# Designing a minibinder against an Actinomycetes PRC-barrel domain containing protein

Target sequence: MGYRERRVEMIARAAAPYLEPGEQIRTGFMTVTGSGIITVPAETIVVTDRAVLVVGRDGAQRLPRDVRFGKPSGIYHKFELDRTYKVHRQWFKEVVAADEALGASSTDDGPAAGPAAGEH

Starting binder: VRVEERLDDRTVIRVTADDVDADGRNATYTLEATVDGRTRRGRLVVDGDTVTARKFSPDGRVIEEHTYPNVPFDLPMSFDANVDNVKAAAAQ

The predicted pose of the binder on its target:
Amino acid sequence: MGYRERRVEMIARAAAPYLEPGEQIRTGFMTVTGSGIITVPAETIVVTDRAVLVVGRDGAQRLPRDVRFGKPSGIYHKFELDRTYKVHRQWFKEVVAADEALGASSTDDGPAAGPAAGEH
Amino acid sequence: VRVEERLDDRTVIRVTADDVDADGRNATYTLEATVDGRTRRGRLVVDGDTVTARKFSPDGRVIEEHTYPNVPFDLPMSFDANVDNVKAAAAQ
Repeated sequence: MGYRERRVEMIARAAAPYLEPGEQIRTGFMTVTGSGIITVPAETIVVTDRAVLVVGRDGAQRLPRDVRFGKPSGIYHKFELDRTYKVHRQWFKEVVAADEALGASSTDDGPAAGPAAGEH
Repeated sequence: VRVEERLDDRTVIRVTADDVDADGRNATYTLEATVDGRTRRGRLVVDGDTVTARKFSPDGRVIEEHTYPNVPFDLPMSFDANVDNVKAAAAQ
């Protein structure tokens, strides 16, 4: 199984218990925790056509789909949802895809249009 | 597997992965950054879905420890991501 396939499967698996019927995943990415020299995976952020799911060790939180994550740069990107999260640059394409999908959705107030997810 | 890389005249990083079993679900990562002769050292012990992270004092004492259950480790186990993090920490 390739790395890209593992990433997509990881996002889908994290979201599956919390998706509503008909809810569609647009993209997702993983946050990290730790400080200094230590980094460890923490939450999985799943962006759907309806919500932002923050899937953690102890369950998931469903947040409004009106959040912009911001243009990422450097090694880590920080953004605010219910609290501050940090994402390693290995996931920056997915962060960009999320904001692009939001731009299309929020403009029309309809279902998200063609996100970058699914592009090989 | 290991990488040692000099970032500049004052900074060297080292990342090693030891005790990697056949299915890749268990490993020990040693993470080191030396800046101006001072070395910060960390370790990640991966045991299935559980990661134990430790930071060490210069004399080898554990000064910080966290255990993370149910870690989604298929991608974060990427050796390159760990190297990248050590470089970022060393630059800060």

Every structure here is computed, and every statement about binding is a prediction drawn from those structures, never a measurement.

## 1. Binder Leu75 and Ala81

Q: Is the interaction with the target likely to be reinforced by alanine in place of Leu75 and arginine in place of Ala81?

A: Yes, likely greatly reinforced, making this the best design so far. Both positions lie in the binder's helix, and position 75 makes no lasting contact before or after. Ala81 only grazes the target's His88 and Gln90, whereas arginine lies against Thr39, Pro41 and His88 and hydrogen-bonds to Gln90. Its reach probably explains the gain, though neither substitution is tried alone.

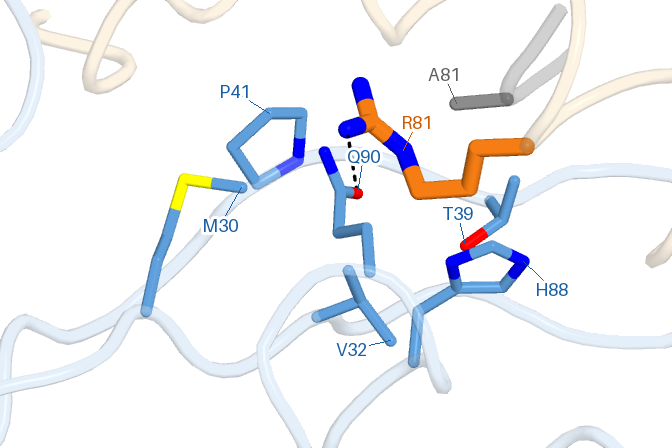
Arginine in place of Ala81 near target Thr39, Pro41, His88 and Gln90, with the old side chain gray, the new one orange and target residues blue. Dashes in these pictures mark polar contacts in a single prediction; the text goes by what most predictions agree on, which may be fewer bonds.

## 2. Binder Tyr68 and Pro69

Q: Would threonine in place of Tyr68 and glutamine in place of Pro69 likely compromise the binder's hold?

A: Yes, likely severely. In strand 6, Tyr68 rests on the target's Thr33 and Val40, and Pro69 on its Arg57. Both replacements merely brush the target, and the binder's next loop loses packing too. Threonine may be too short to stand in for the ring.

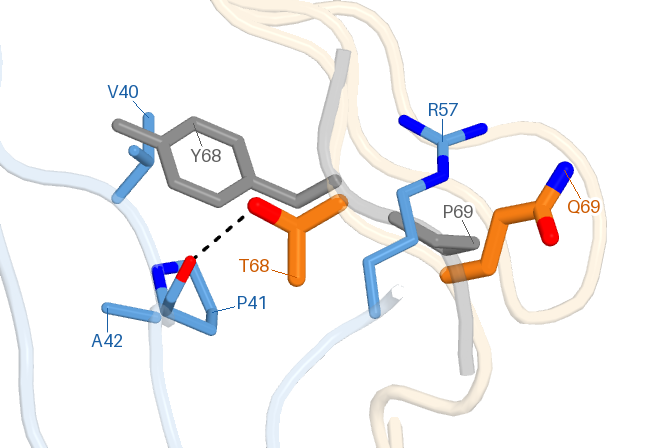
Threonine and glutamine in place of Tyr68 and Pro69 near target Val40, Pro41 and Arg57, with the old binder laid onto the new pose.

## 3. Binder Arg43 and Asn85

Q: Is binding impaired by phenylalanine in place of Arg43 and leucine in place of Asn85?

A: Yes, predicted binding is badly impaired, and no reliable pose emerges. Arg43, in strand 4, hardly meets the target. The helix's Asn85, however, hydrogen-bonds to the target's Tyr76 and the backbone of Gly36 and Ile37. Leucine's side chain cannot form these bonds, making it the likelier cause.

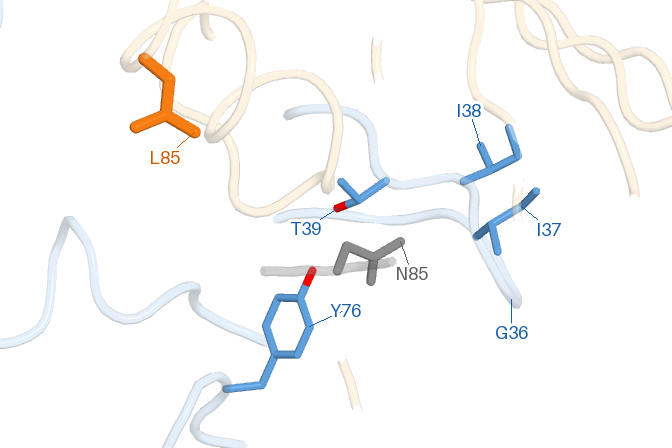
Leucine in place of Asn85, laid onto the earlier pose near target Gly36, Ile37 and Tyr76.

## 4. Binder Leu44 and Ala88

Q: With glutamine in place of Leu44 and glutamate in place of Ala88, does the variant gain or lose affinity?

A: It gains predicted affinity and becomes the best design so far. In strand 4, glutamine trades leucine's packing on the target's Ile38 for a hydrogen bond to the Thr39 backbone. In the helix, glutamate leans on the target's Ile75, which alanine scarcely reaches. Either could contribute.

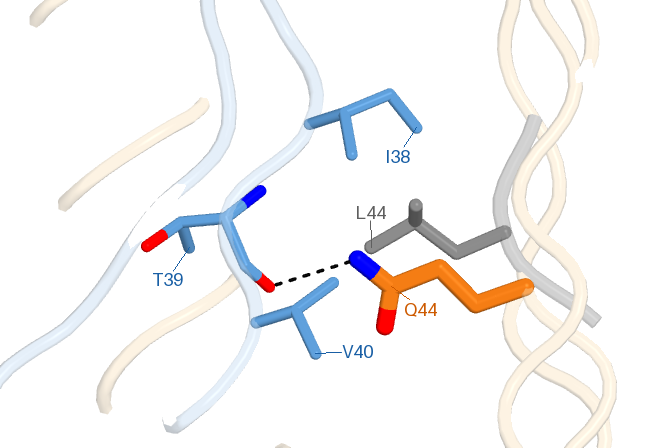
Glutamine in place of Leu44 beside target Ile38, Thr39 and Val40.

## 5. Binder Met77 and Asp84

Q: What do arginine in place of Met77 and methionine in place of Asp84 do to affinity?

A: They sharply lower predicted affinity, leaving no dependable pose. Both sit in the helix. Met77 nestles among the target's Tyr3, Arg7, Gln90 and Trp91, while Asp84 hydrogen-bonds to its His88 and forms a salt bridge with Arg89. Adding a positive charge near one arginine and removing the partner of another could both hurt.

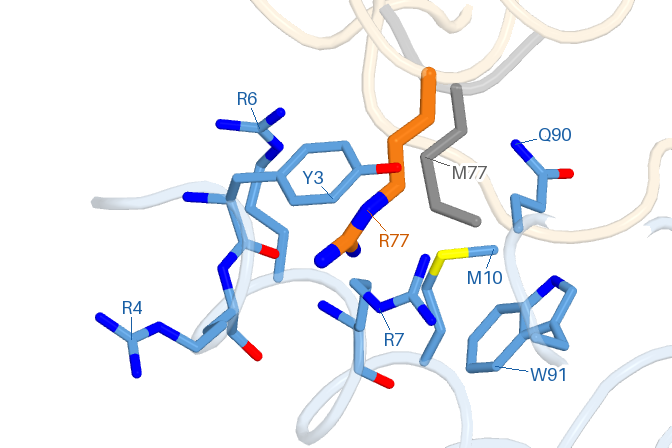
Arginine in place of Met77, laid onto the earlier pose near target Tyr3, Arg7, Gln90 and Trp91.

## 6. Binder Ala89

Q: Is the interaction likely to be reinforced by glycine in place of Ala89?

A: No, likely much undermined. Both residues only skim the target's Gly36 and Ile37, so local contacts do not explain it. Glycine may loosen the helix, where Met77 loses its contact with the target's Arg7.

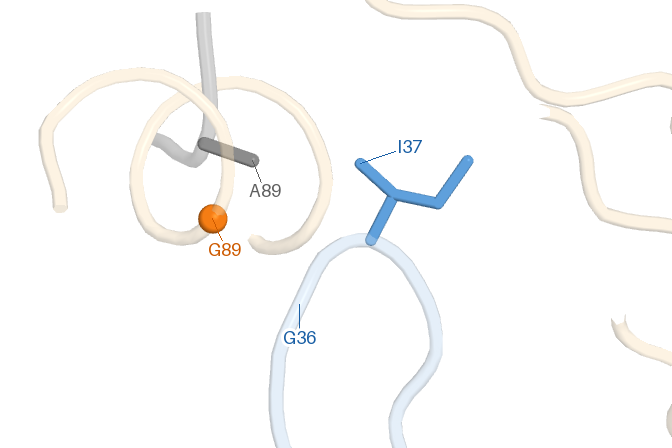
Glycine in place of Ala89 beside target Gly36 and Ile37.

## 7. Binder Leu31

Q: Would phenylalanine in place of Leu31 likely compromise the hold?

A: Yes, likely compromising it. From strand 3, leucine meets the target's Ile37, but the ring meets Ile38 instead, and the binder's Val86 also loses Ile37. The bulkier side chain seems to fit this greasy loop less well.

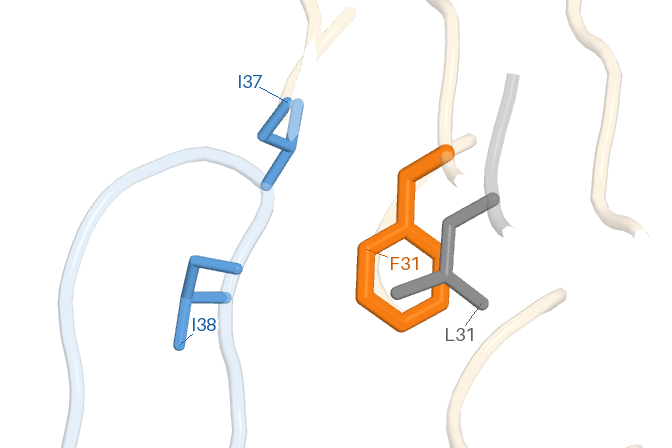
Phenylalanine in place of Leu31 beside target Ile37 and Ile38.

## 8. Binder Leu31 and Arg81

Q: Is binding impaired by lysine in place of Leu31 and tyrosine in place of Arg81?

A: Yes, heavily impaired in the prediction. Lysine still touches the target's Ile37, but brings charge to a nonpolar contact. Tyrosine keeps the target's His88 and bonds to its Thr39 backbone, yet gives up Pro41 and Gln90. The binder shifts, breaking backbone bonds made by its Gln44 and Lys55.

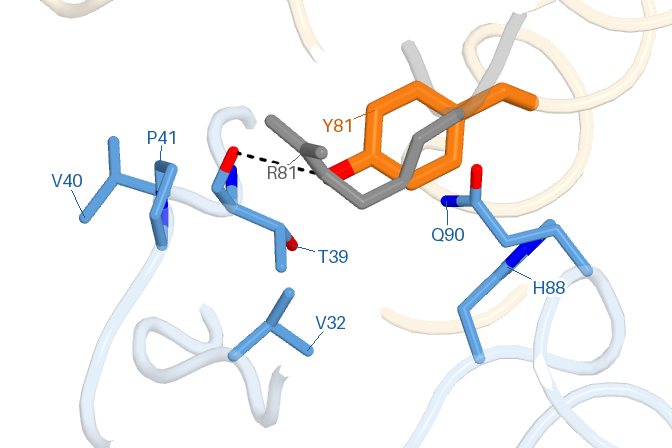
Tyrosine in place of Arg81 near target Thr39, Pro41, His88 and Gln90.

## 9. Binder Tyr68 and Pro69

Q: With histidine in place of Tyr68 and glutamate in place of Pro69, does the variant gain or lose affinity?

A: It loses much predicted affinity. The smaller ring touches the target's Val40 and Pro41 but misses Thr33. Glutamate makes no lasting contact, although proline's partner, the target's Arg57, carries the opposite charge. A nearby charge does not guarantee a salt bridge.

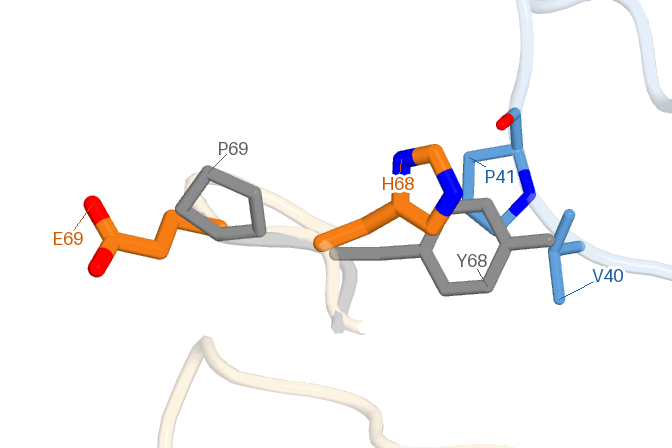
Histidine and glutamate in place of Tyr68 and Pro69 near target Val40 and Pro41, with the old binder laid onto the new pose.

## 10. Binder Tyr68

Q: What does lysine in place of Tyr68 do to affinity?

A: It lowers predicted affinity steeply. Lysine still reaches the target's Thr33 and Val40, but the binder's Asn70, Val71 and Pro72 each lose a contact. With threonine and histidine also in weaker variants, this lone substitution suggests that tyrosine's broad, rigid ring matters.

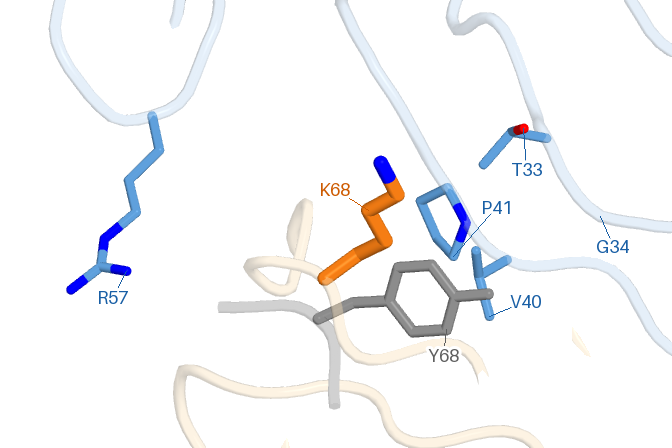
Lysine in place of Tyr68 near target Thr33, Val40 and Arg57.

## 11. Binder Asn70 and Val86

Q: Is the interaction likely to be reinforced by glutamate in place of Asn70 and leucine in place of Val86?

A: No, likely undermined by a wide margin. Loop residue 70 leaves the target's Arg57 and only grazes Met10 and Arg13. In the helix, leucine keeps valine's contact with the target's Ile37. The binder moves, losing hydrogen bonds from its Gln44 and Lys55, and either substitution could be responsible.

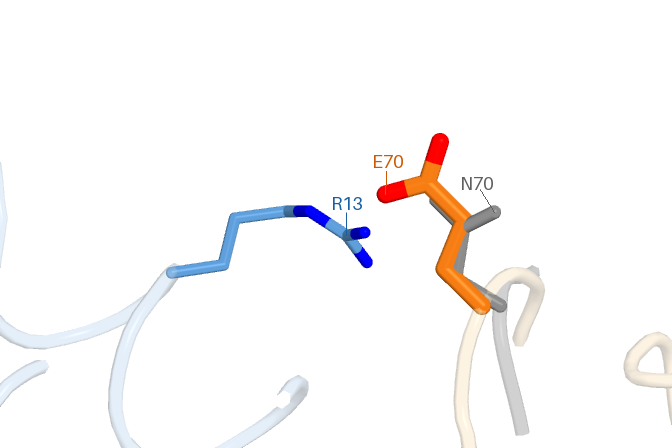
Glutamate in place of Asn70 near target Arg13, with the old binder laid onto the new pose.

## 12. Binder Leu31 and Asn85

Q: Would isoleucine in place of Leu31 and glutamine in place of Asn85 likely compromise the hold?

A: Yes, likely to a large degree. Isoleucine keeps the target's Ile37. Glutamine finds new hydrogen bonds to the target's Lys86 and Ile38 backbone, but drops those to Tyr76 and the Ile37 backbone. Its extra carbon may drive the accompanying shift in pose, which costs the binder's Gln44 and Lys55 their backbone bonds.

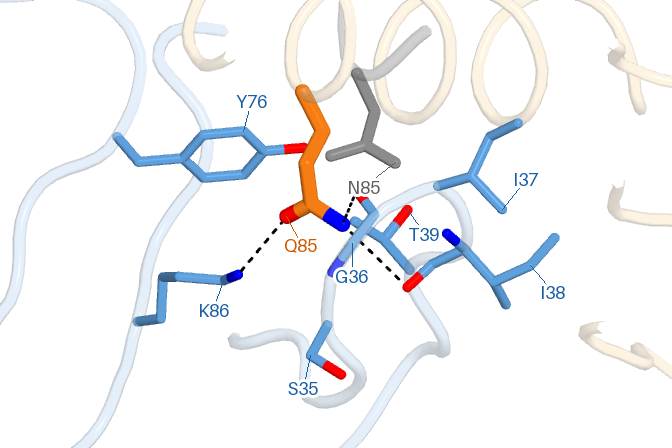
Glutamine in place of Asn85 near target Gly36, Ile37, Ile38, Tyr76 and Lys86.

## 13. Binder Pro69 and Asp84

Q: Is binding impaired by alanine in place of Pro69 and glutamate in place of Asp84?

A: Yes, modelled binding is greatly impaired. Glutamate preserves the bonds to the target's His88 and Arg89, while alanine loses its Arg57. The pose shifts and the binder's Tyr68 leaves the target's Thr33. Lost proline rigidity or the longer acid could explain this.

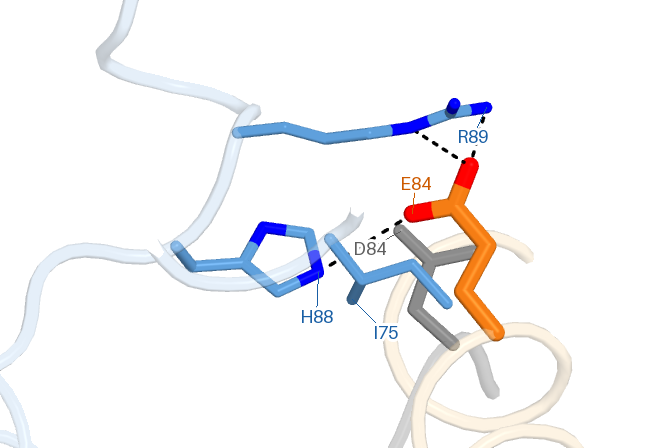
Glutamate in place of Asp84 near target Ile75, His88 and Arg89.

## 14. Binder Asp74 and Asp84

Q: With valine in place of Asp74 and alanine in place of Asp84, does the variant gain or lose affinity?

A: It loses predicted affinity drastically, and cannot be placed reliably on the target. Asp74, in the loop before the helix, pairs with the target's Arg6, as Asp84 does with Arg89. Neither nonpolar replacement can make a salt bridge, which plausibly removes two anchors at once.

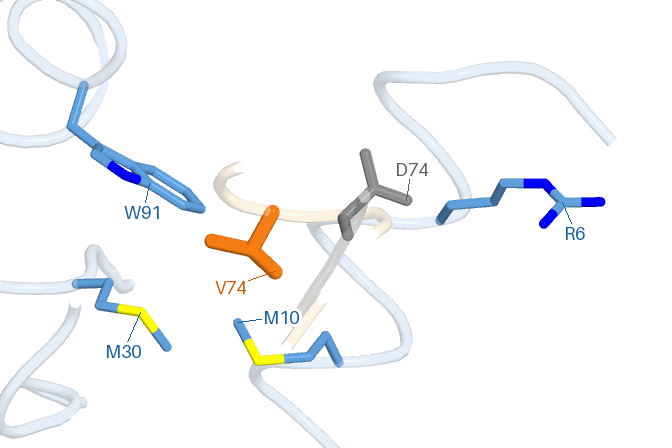
Valine in place of Asp74 near target Arg6, Met10 and Trp91.

## 15. Binder Pro72

Q: What does glutamate in place of Pro72 do to affinity?

A: It raises predicted affinity, giving a new best design so far. This loop position keeps the target's Pro41, loses Met30 and forms no salt bridge. Some neighboring contacts go, but the binder's Phe73 gains packing on the target's Arg6 and Arg7, and Gln44 on Ile38. Removing proline may let the loop settle more favorably.

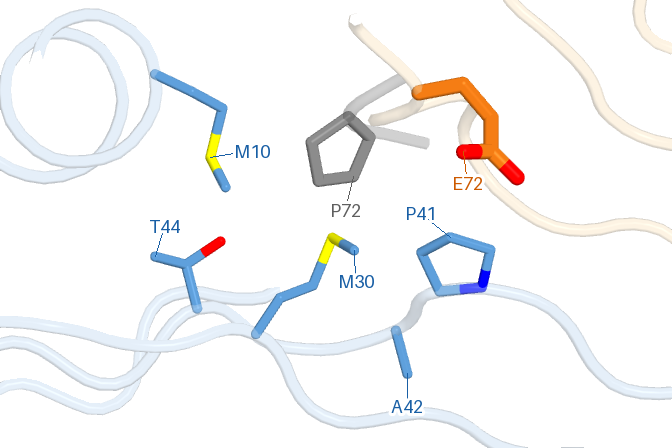
Glutamate in place of Pro72 near target Met10, Met30 and Pro41.

## 16. Binder Glu32 and Asn85

Q: Is the interaction likely to be reinforced by threonine in place of Glu32 and glutamine in place of Asn85?

A: No, likely strongly undermined. Position 32, in strand 3, loses only a faint touch on the target's Ile37. Glutamine retains hydrogen bonds to the target's Gly36 and Tyr76 but again misses the Ile37 backbone. That recurring loss suggests asparagine's length suits the site, though position 85 never changes alone.

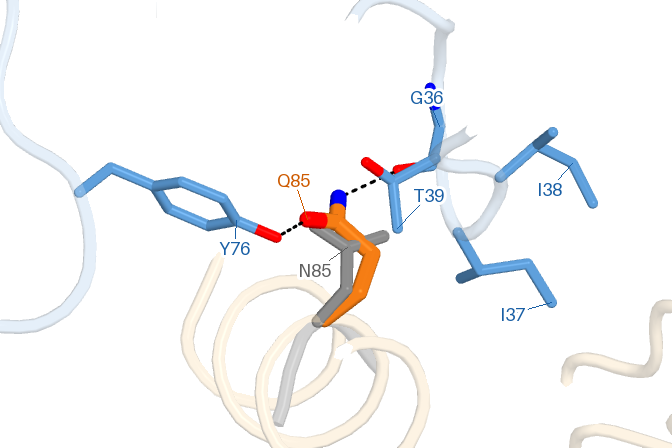
Glutamine in place of Asn85 near target Gly36, Ile37, Thr39 and Tyr76.

## 17. Binder Asp74

Q: Would glycine in place of Asp74 likely compromise the hold?

A: Yes, likely severely. The salt bridge to the target's Arg6 and the packing on its Tyr3 disappear, and the binder's Gln44 and Val51 lose contacts too. As with valine earlier, the missing charge probably matters, and glycine may also slacken the loop.

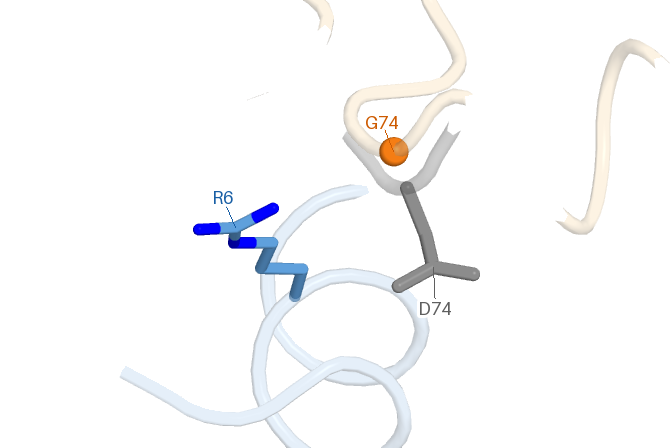
Glycine in place of Asp74 near target Arg6, with the old binder laid onto the new pose.

## What this target wants from a binder

The best design overall is variant 15, predicted to bind far better than the start. It carries Gln44, Glu72, Ala75, Arg81 and Glu88.

Final binder: VRVEERLDDRTVIRVTADDVDADGRNATYTLEATVDGRTRRGRQVVDGDTVTARKFSPDGRVIEEHTYPNVEFDAPMSFDRNVDNVKEAAAQ

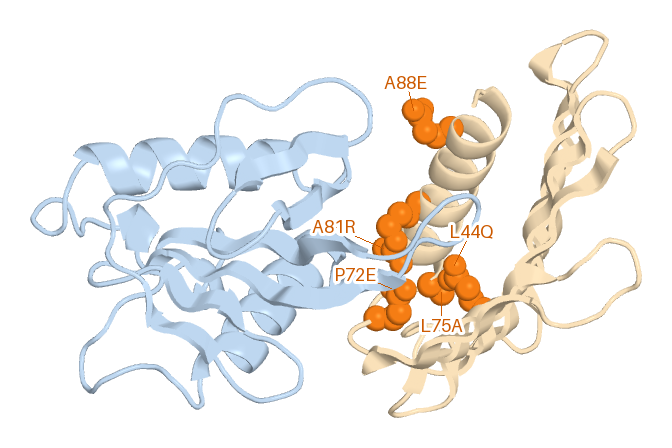
The final complex, with the target pale blue, the binder pale orange and side chains that differ from the start as orange spheres.

Along the target's stretch from Ser35 to Pro41, the predictions favor nonpolar packing combined with hydrogen bonds to the backbone. The binder's Leu31, Val51, Ala53 and Val86 supply packing, and its Gln44, Lys55 and Asn85 supply the bonds. The binder's Tyr68 lays a large ring on the target's Thr33 and Val40, while its Pro69 meets Arg57.

The predictions also favor short acids at binder positions 74 and 84, facing the target's Arg6 and Arg89. Hydrophobic Phe73 and Met77 lie against the target's first helix and Trp91, and the binder's long Arg81 and Glu88 reach the target's His88 and Ile75, respectively. Glutamate is preferred to proline at binder position 72.

Single substitutions argue against phenylalanine at binder position 31, lysine at 68 and glycine at 74 or 89. Paired ones caution, less certainly, against replacing the binder's Pro69, Met77, Asp84 or Asn85, even with similar chemistry, and every variant that shifts the pose is predicted to bind far worse.